Engineer: The target is a fungal lipase-type domain-containing protein from Alphaproteobacteria, possibly just one domain of it: MGGGMARPAVPDPQPDRRECRPEQECRRQMSPFEAAICAKIAYDPDGEMRARRLGYSYLPIESREHFAWIGSKNGITVVAFRGTSLFGREVKSYRSNLSTNLIPWIGEGLVHEGYYQALWQILGAVRRGLEDATDVVLTGHSMGGALATLAAMPLEVERVHAFASPRIGNQAFADGYSRSIRVSRYVNRGDVLARLPFSGDVEGDGPTRRERYVHVGRTVRLPGFGHSISAYIAGIKMRRRGQYQVQQPES

The starting minibinder is: SKELSPETREMVKEVKLLAMITFNTPDETPNRTVEKMAETAIPRFEELRASVEREDPDSPLIEDLDLAIDTLREFKEYIRRKRLAEEAA

In silico complex, binder last:
């Protein structure tokens, strides 16, 4: 049963004209749908089984309350960062996640303190788990999308798929973000959380209170409703079927 | 920009909490429950917008809040339609 599903292969030049479909390029580029599935797996207690069913190896990375997994398939290595799970937690846990302080980034600008601290706790272990990997793609949902976006710079990774990612830092951070890193930021039409922190909602002391939160990456609008990774997968499917009317969720 | 009053700053925290709760429900949460959460959140966002506008009509929060309110209304209507479809089945 070699279920070889041959795709039409048309060799393409690479740099700026990206149409699918030489098989070689499809294997070297992770689709948004597959990136979202990998991001979903980061939440899944059965994550290893699910990753292996897709043909990925599975290396879990845990560090205190943070999690990512690393997997390889067809020469592409994915790192998927888990977002914060609040299901079943008391309301006070939500309150502790409301801080919007900005602190100095390791490069230019200022970034959300909570996301920086979360990255710091797991980045070293992710780096070690990657070892000699080439052709690395980062993905994540919610806080995991913010972590993937931040991690791309110190890991020197050039491709990020961020689902429901919040604003991460100020204008100076966005301006200094490496242009060689391609970030796709997927946003459902009906997702308020992907629009937080509010641009004018900086807390803290001193002059940082005058800063604004700014999004990073190319915004890809989806016709879905909701914040969950499942809602984002549904939104991707709706967009793929050409259920047209992809409306911008913001004005 | 002007400093918002302590009362209005507390309202910002409250609407963020309501959004966190509304949008982080488990997938199996009944649509009626999610609809009620959105229905509860919308007037609180509207109240905050009014308070911000009174205190600082040039605040960037006003545009943020307008977008959030529109998004919440669209989300609520989507959930309402899902609930009605389930009830008709």
């Amino acid at each position: 049963m070699g279920g070889g599903m041959a795709r039409p292969a048309v060799p393409d030049p690479q740099p700026d004209r990206r149409e699918c479909r030489p098989e070689q390029e499809c294997r070297r580029q992770m689709s948004p749908f597959e990136a979202a599935i990998c991001a979903k797996i980061a939440y899944d207690p059965d994550g290893e089984m699910r990753a292996r069913r897709l043909g990925y190896s599975y290396l879990p990375i845990e560090s205190r309350e943070h999690f990512a997994w690393i997997g390889s398939k067809n020469g592409i290595t994915v790192v998927a960062f888990r977002g914060t799970s609040l299901f079943g937690r008391e309301v006070k846990s939500y309150r502790s996640n409301l801080s919007t302080n900005l602190i100095p980034w390791i490069g230019e600008g200022l970034v959300h303190e909570g996301y920086y601290q979360a990255l710091w706790q797991i980045l070293g272990a992710v780096r070690r788990g990657l070892e000699d990997a080439t052709d690395v793609v980062l993905t994540g949902h919610s806080m995991g999308g913010a972590l993937a976006t931040l991690a791309a710079m110190p890991l020197e990774v050039e491709r990020v798929h961020a689902f429901a990612s919040p604003r991460i830092g100020n204008q100076a951070f966005a301006d200094g973000y490496s242009r060689s890193i391609r970030v796709s930021r997927y946003v459902n039409r009906g997702d308020v959380l992907a629009r937080l922190p509010f641009s004018g909602d900086v807390e803290g002391d001193g002059p940082t209170r005058r800063e604004r939160y700014v999004h990073v990456g190319r915004t890809v609008r989806l016709p879905g409703f909701g914040h969950s990774i499942s809602a984002y997968i549904a939104g991707i499917k709706m967009r793929r079927r050409g259920q047209y009317q992809v409306q911008q969720p913001e004005s | 920009s002007k400093e918002l009053s302590p009362e209005t700053r507390e309202m910002v925290k409250e609407v963020k909490l309501l959004a966190m709760i509304t949008f982080n429900t488990p997938d199996e949460t009944p649509n009626r429950t999610v609809e009620k959460m959105a229905e509860t959140a919308i007037p609180r966002f509207e109240e905050l917008r009014a308070s911000v506008e009174r205190e600082d009509p040039d605040s960037p929060l006003i545009e943020d809040l307008d977008l959030a309110i529109d998004t919440l209304r669209e989300f609520k209507e989507y959930i309402r339609r899902k609930r009605l479809a389930e009830e008709a089945a």

Analyst: All structures and changes in binding here are computed predictions, with no measurement to confirm them.

Engineer: The starting design is the template. What happens with asparagine in place of Asp64? In the binder's third helix, this aspartate rests against target Phe198 and hydrogen-bonds to target Ser199, including its backbone.

Analyst: The edit is predicted to be very harmful, so the template stands. The candidate has no reliable docked position. Asparagine is nearly the same size, but loses the negative charge and trades an acceptor oxygen for a donor group. That suggests this target loop needs a carboxylate to accept its hydrogen bonds.

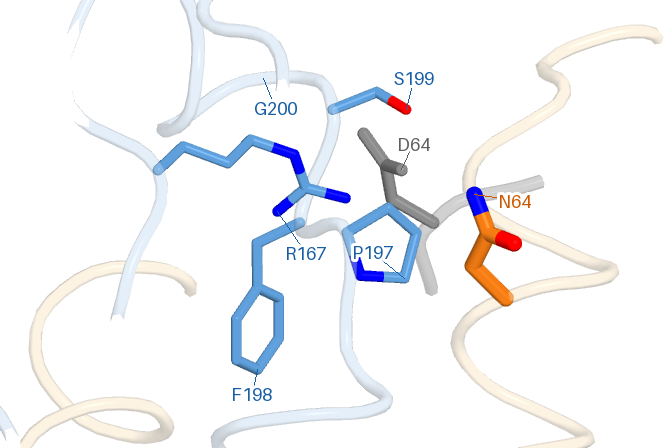
Asparagine in place of binder Asp64 near target Arg167, Phe198, Ser199 and Gly200, with the old side chain gray, the new one orange and target residues blue. The close-ups each come from a single predicted structure, whose polar contacts are dashed; the text goes by what most predictions agree on, which may be fewer bonds.

Engineer: What about tyrosine in place of Ala19, with leucine in place of Asp64? Ala19, in the first helix, only grazes target Val192 and Leu193, while Asp64 has its contacts with the target's Phe198 and Ser199.

Analyst: The pair is predicted to diminish binding sharply and is dropped. Again the binder's placement is uncertain. Leucine's side chain cannot hydrogen-bond, which may be explanation enough, and tyrosine could be too bulky, but their effects can't be separated.

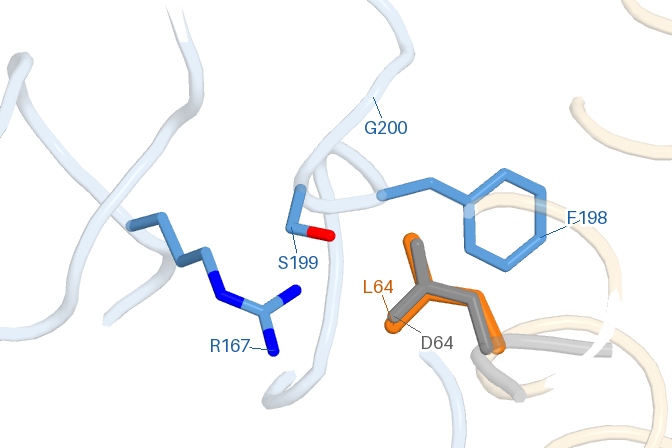
Leucine in place of binder Asp64, overlaid on the template's pose, near target Arg167, Phe198, Ser199 and Gly200.

Engineer: Take tyrosine in place of Leu65 and serine in place of Thr71, both in the third helix. Leu65 meets target Phe198, and Thr71 lies against target Gly190, Asp191 and Val192.

Analyst: This candidate is predicted to be strongly deleterious, and the template is unchanged. Tyr65 still meets target Phe198, as binder Phe45 now does too, but Ser71 only brushes the target from Arg189 to Val192 and at Arg195. The smaller serine may leave a gap, or the tyrosine may disturb the fit around it.

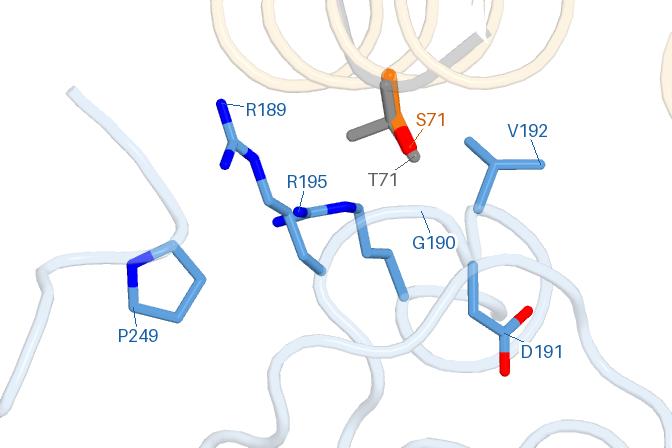
Serine in place of binder Thr71, with target Arg189, Gly190, Asp191, Val192 and Arg195.

Engineer: And phenylalanine in place of Tyr78? That residue lies farther along the third helix, against target Phe225.

Analyst: It is predicted to be neutral, so the template keeps tyrosine. Phe78 makes the same contact, and binder Glu3 gains some packing against target Arg209. The hydroxyl appears dispensable, since either ring can cover the target's aromatic side chain.

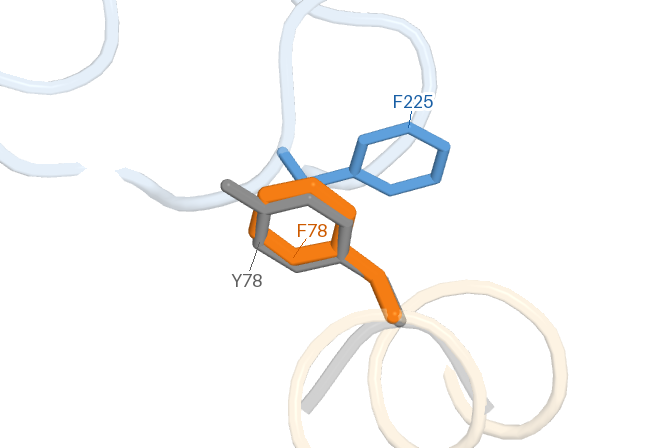
Phenylalanine in place of binder Tyr78, beside target Phe225.

Engineer: How about aspartate in place of Glu10 and leucine in place of Phe75? Glu10, in the first helix, lightly touches target Arg95. Phe75, in the third, sits against target Phe225 and Gly226.

Analyst: Together they are predicted to be very harmful, and neither is kept. Asp10 has no lasting target contact, and Leu75 retains target Phe225 but loses Gly226. Binder Phe23 also loses target Asp191 and His227. New contacts, including a salt bridge from binder Glu14 to target Arg95, don't compensate. Losing the broad ring may loosen this end of the interface, though the shorter acid could contribute.

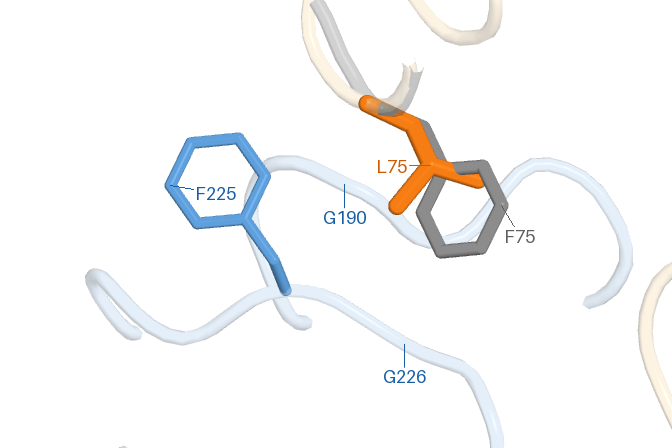
Leucine in place of binder Phe75, with target Gly190, Phe225 and Gly226.

Engineer: Consider isoleucine in place of Ala68 and tyrosine in place of Glu74, both in the third helix. Ala68 just reaches target Val192 and Phe198, and Glu74 forms a salt bridge with target Arg189.

Analyst: The combination is predicted to diminish binding greatly and is set aside. Ile68 presses against target Val192 and Arg195, Tyr74 against target Arg189 and Phe225, and binder Val12 reaches target Phe198. These added contacts don't explain the result. One possibility is that the larger side chains keep the helix from seating well.

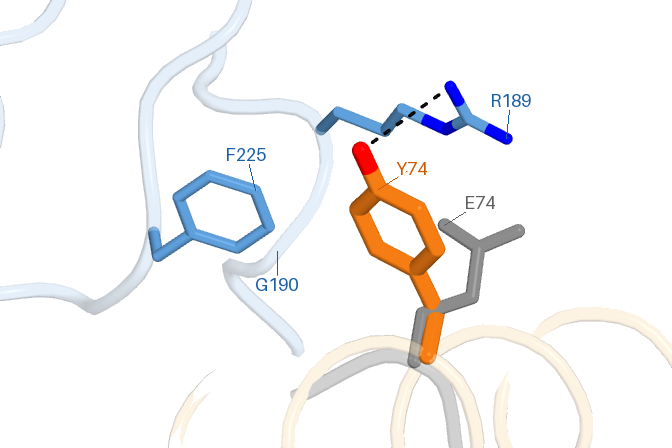
Tyrosine in place of binder Glu74, with target Arg189, Gly190 and Phe225.

Engineer: What does histidine in place of Arg9 do? This first-helix arginine holds its positive charge close to that of target Arg209.

Analyst: The edit is predicted to be harmless but brings no gain, so Arg9 stays. His9 makes only faint contact with target Arg209. A mostly uncharged histidine should ease the repulsion, so that repulsion probably costs little.

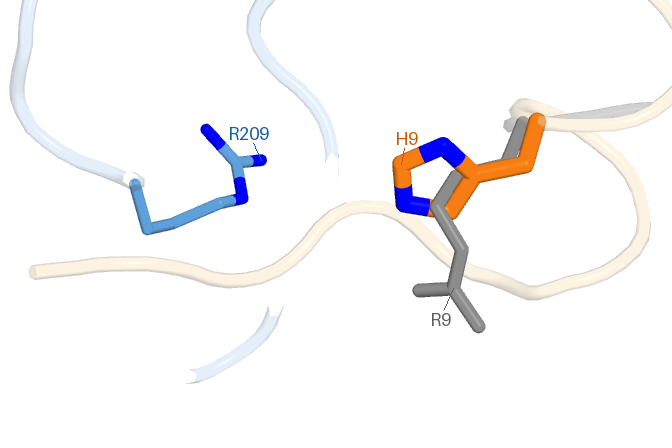
Histidine in place of binder Arg9, near target Arg209.

Engineer: Suppose we have tyrosine in place of Phe23 and lysine in place of Leu72. Phe23, in the first helix, nestles among target Asp191, Val192, Leu193, Gly226 and His227. Leu72, in the third, touches target Val192.

Analyst: That is predicted to be highly deleterious, and the template holds. Tyr23 keeps only target Leu193 and His227, Lys72 scarcely reaches target Val192, and binder Asp64 loses a hydrogen bond to target Ser199. Both edits bring polar groups to a largely nonpolar patch, where shedding water is probably costly. Either could be responsible.

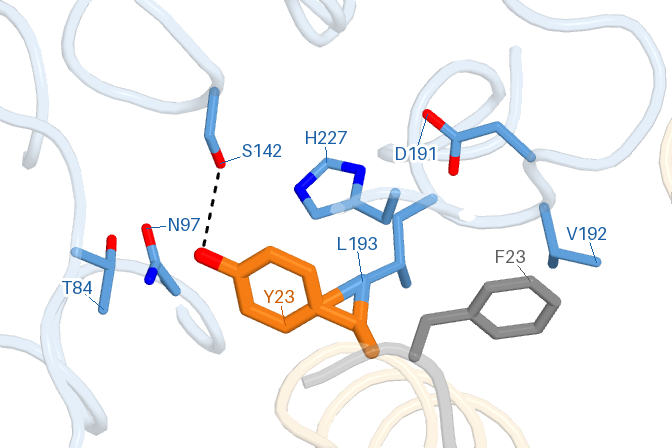
Tyrosine in place of binder Phe23, with target residues including Asp191, Val192, Leu193 and His227.

Engineer: What about lysine in place of Ala68, the small residue lightly touching target Val192 and Phe198?

Analyst: On its own it is predicted to be very harmful, so alanine remains. No dependable complex emerges. A long, positive side chain probably fits poorly between those nonpolar residues and near target Arg195. The isoleucine candidate also fared badly, which is consistent with limited room here, although it carried another edit.

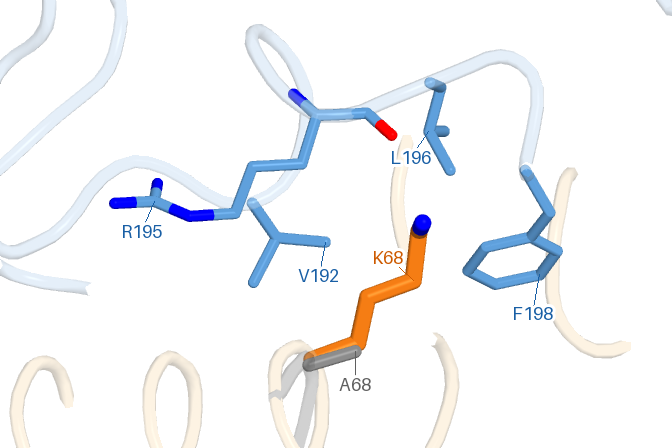
Lysine in place of binder Ala68, overlaid on the template's pose, with target Val192, Arg195, Leu196 and Phe198.

Engineer: And serine in place of Glu74, the salt-bridge partner of target Arg189?

Analyst: This is predicted to be neutral and isn't adopted. Ser74 only skims target Arg189 and Phe225. The salt bridge apparently adds little, as is common when water competes for both charges. Its loss alone is therefore unlikely to explain the Tyr74 candidate.

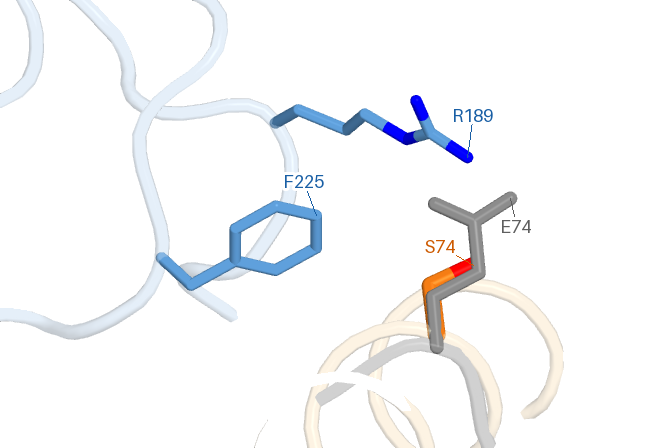
Serine in place of binder Glu74, near target Arg189 and Phe225.

Engineer: Now take leucine in place of Ala38 and leucine in place of Glu74. Ala38, in the second helix, has no consistent target contact, while Glu74 pairs with target Arg189.

Analyst: The pair is predicted to boost binding, and this candidate becomes the template. Leu38 still makes no lasting contact, and Leu74 only grazes target Arg189 and Phe225, so the contacts leave the gain unexplained. Leu38 might firm up the binder's fold, or Leu74 might suit the nearby aromatic ring, but neither can be credited alone.

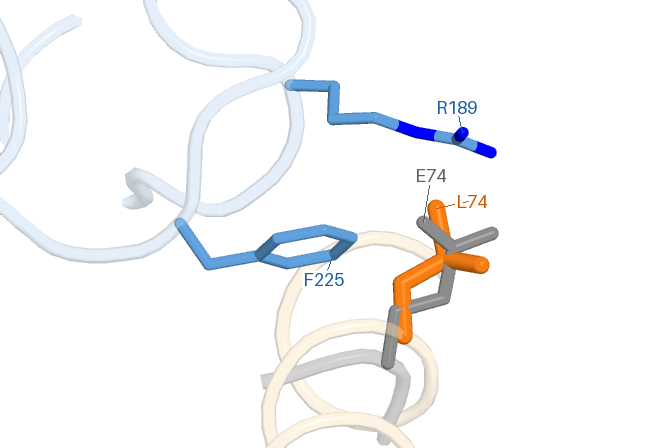
Leucine in place of binder Glu74, near target Arg189 and Phe225.

Engineer: On that template, what about isoleucine in place of Leu61 and glutamate in place of Tyr78? In the third helix, Leu61 leans on target Phe198 and Tyr78 on target Phe225.

Analyst: They are predicted to be deleterious and aren't carried forward. Ile61 touches target Phe198 and Gly200, Glu78 still meets target Phe225, and binder Asp64 gains a salt bridge with target Arg167. A carboxylate probably suits Phe225 less well than either ring did. Isoleucine, branched near the backbone, may also fit the helix less comfortably.

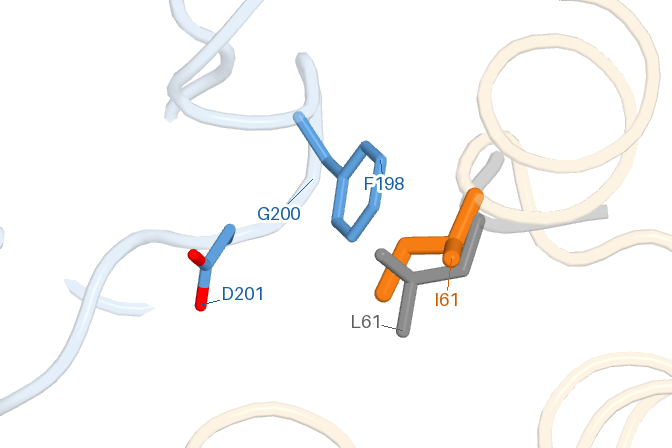
Isoleucine in place of binder Leu61, with target Phe198, Gly200 and Asp201.

Engineer: How does leucine in place of Asn24 fare? In the current template, this first-helix asparagine rests against target Leu86.

Analyst: It is predicted to be neutral, leaving the template as it is. Leu24 keeps target Leu86 and adds Leu193, while binder Met20 picks up target Leu98. Leucine suits such nonpolar neighbors, but the extra contact brings no evident advantage.

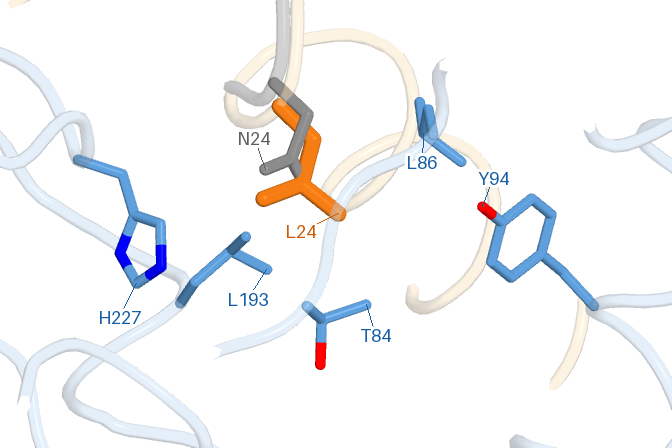
Leucine in place of binder Asn24, with target residues including Leu86, Tyr94 and Leu193.

Engineer: What about arginine in place of Asp64, with valine in place of Leu74? Asp64 touches target Phe198 and Ser199 and hydrogen-bonds to the latter's backbone. Leu74 sits loosely by target Arg189 and Phe225.

Analyst: These edits are predicted to diminish binding severely and are dropped. The candidate has no trustworthy binding position. Arginine puts a bulky, positive hydrogen-bond donor where an acceptor was, near target Arg167. That fits the other losses at position 64, though valine's share is unknown.

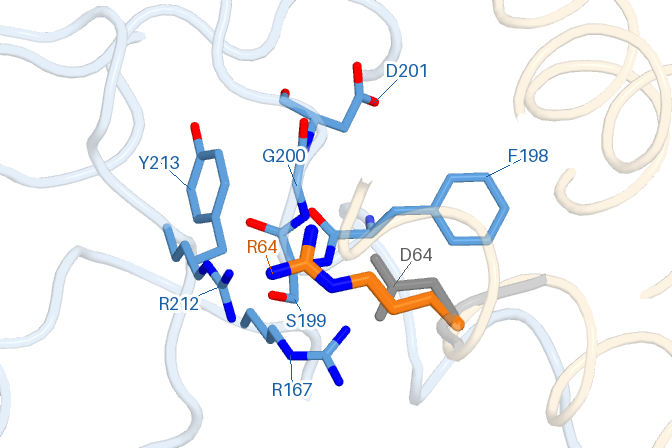
Arginine in place of binder Asp64, overlaid on the template's pose, with target residues including Arg167, Phe198, Ser199 and Arg212.

Engineer: And aspartate in place of Thr71, which lies against target Gly190, Asp191 and Val192?

Analyst: The edit is predicted to be beneficial and joins the template. Asp71 touches target Gly190 and forms a salt bridge with target Arg195. Binder Glu10 now pairs with target Arg95, and binder Lys16 and Leu74 settle against target Leu196 and Phe225, respectively. Binder Met20 loses target Tyr94, and binder Phe23 loses target Asp191. The likely advantage is the charge pairing with Arg195, which neither threonine nor serine can offer.

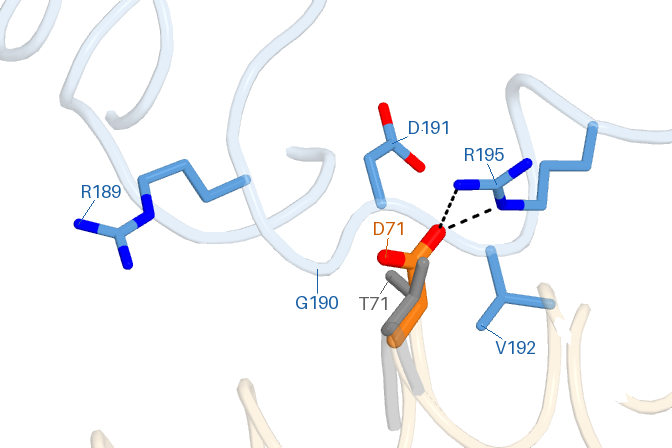
Aspartate in place of binder Thr71, with target Arg189, Gly190, Asp191, Val192 and Arg195.

Engineer: Which design comes out best overall?

Analyst: The one carrying Leu38, Asp71 and Leu74. It is predicted to bind better than the start, with a confidently modelled interface: SKELSPETREMVKEVKLLAMITFNTPDETPNRTVEKMLETAIPRFEELRASVEREDPDSPLIEDLDLAIDDLRLFKEYIRRKRLAEEAA

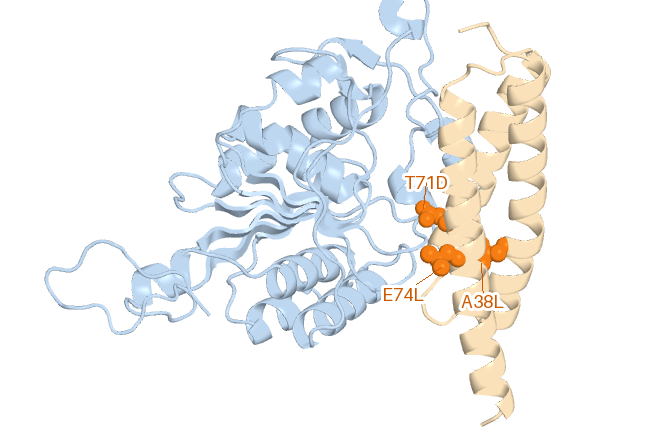
The final complex, with the target pale blue, the binder pale orange and the side chains that differ from the start as orange spheres.

Engineer: What does this target want from a binder?

Analyst: The predictions favor aspartate at binder position 64, hydrogen-bonding to target Ser199 and Gly200, and at 71, pairing with target Arg195. Between them, a small alanine at 68 looks best.

Nonpolar binder residues carry much of the rest: Leu61 and Leu65 against target Phe198, Phe23 and Leu72 around target Val192, and Phe75 with either ring at 78 against target Phe225. Leu38 and Leu74 are favored as a pair. The modelled first helix also sets Leu17 and Ile21 against target Tyr94, and pairs Glu10 and Lys16 with target Arg95 and Asp201. Binder positions 9 and 24 tolerate the alternatives tried.

The predictions argue most clearly against replacing Asp64 or putting lysine at 68. Less certainly, because those edits came in pairs, they discourage added polarity at 23, 72 or 78, and smaller side chains at 71 or 75. Extra contacts alone are a poor guide to predicted binding here.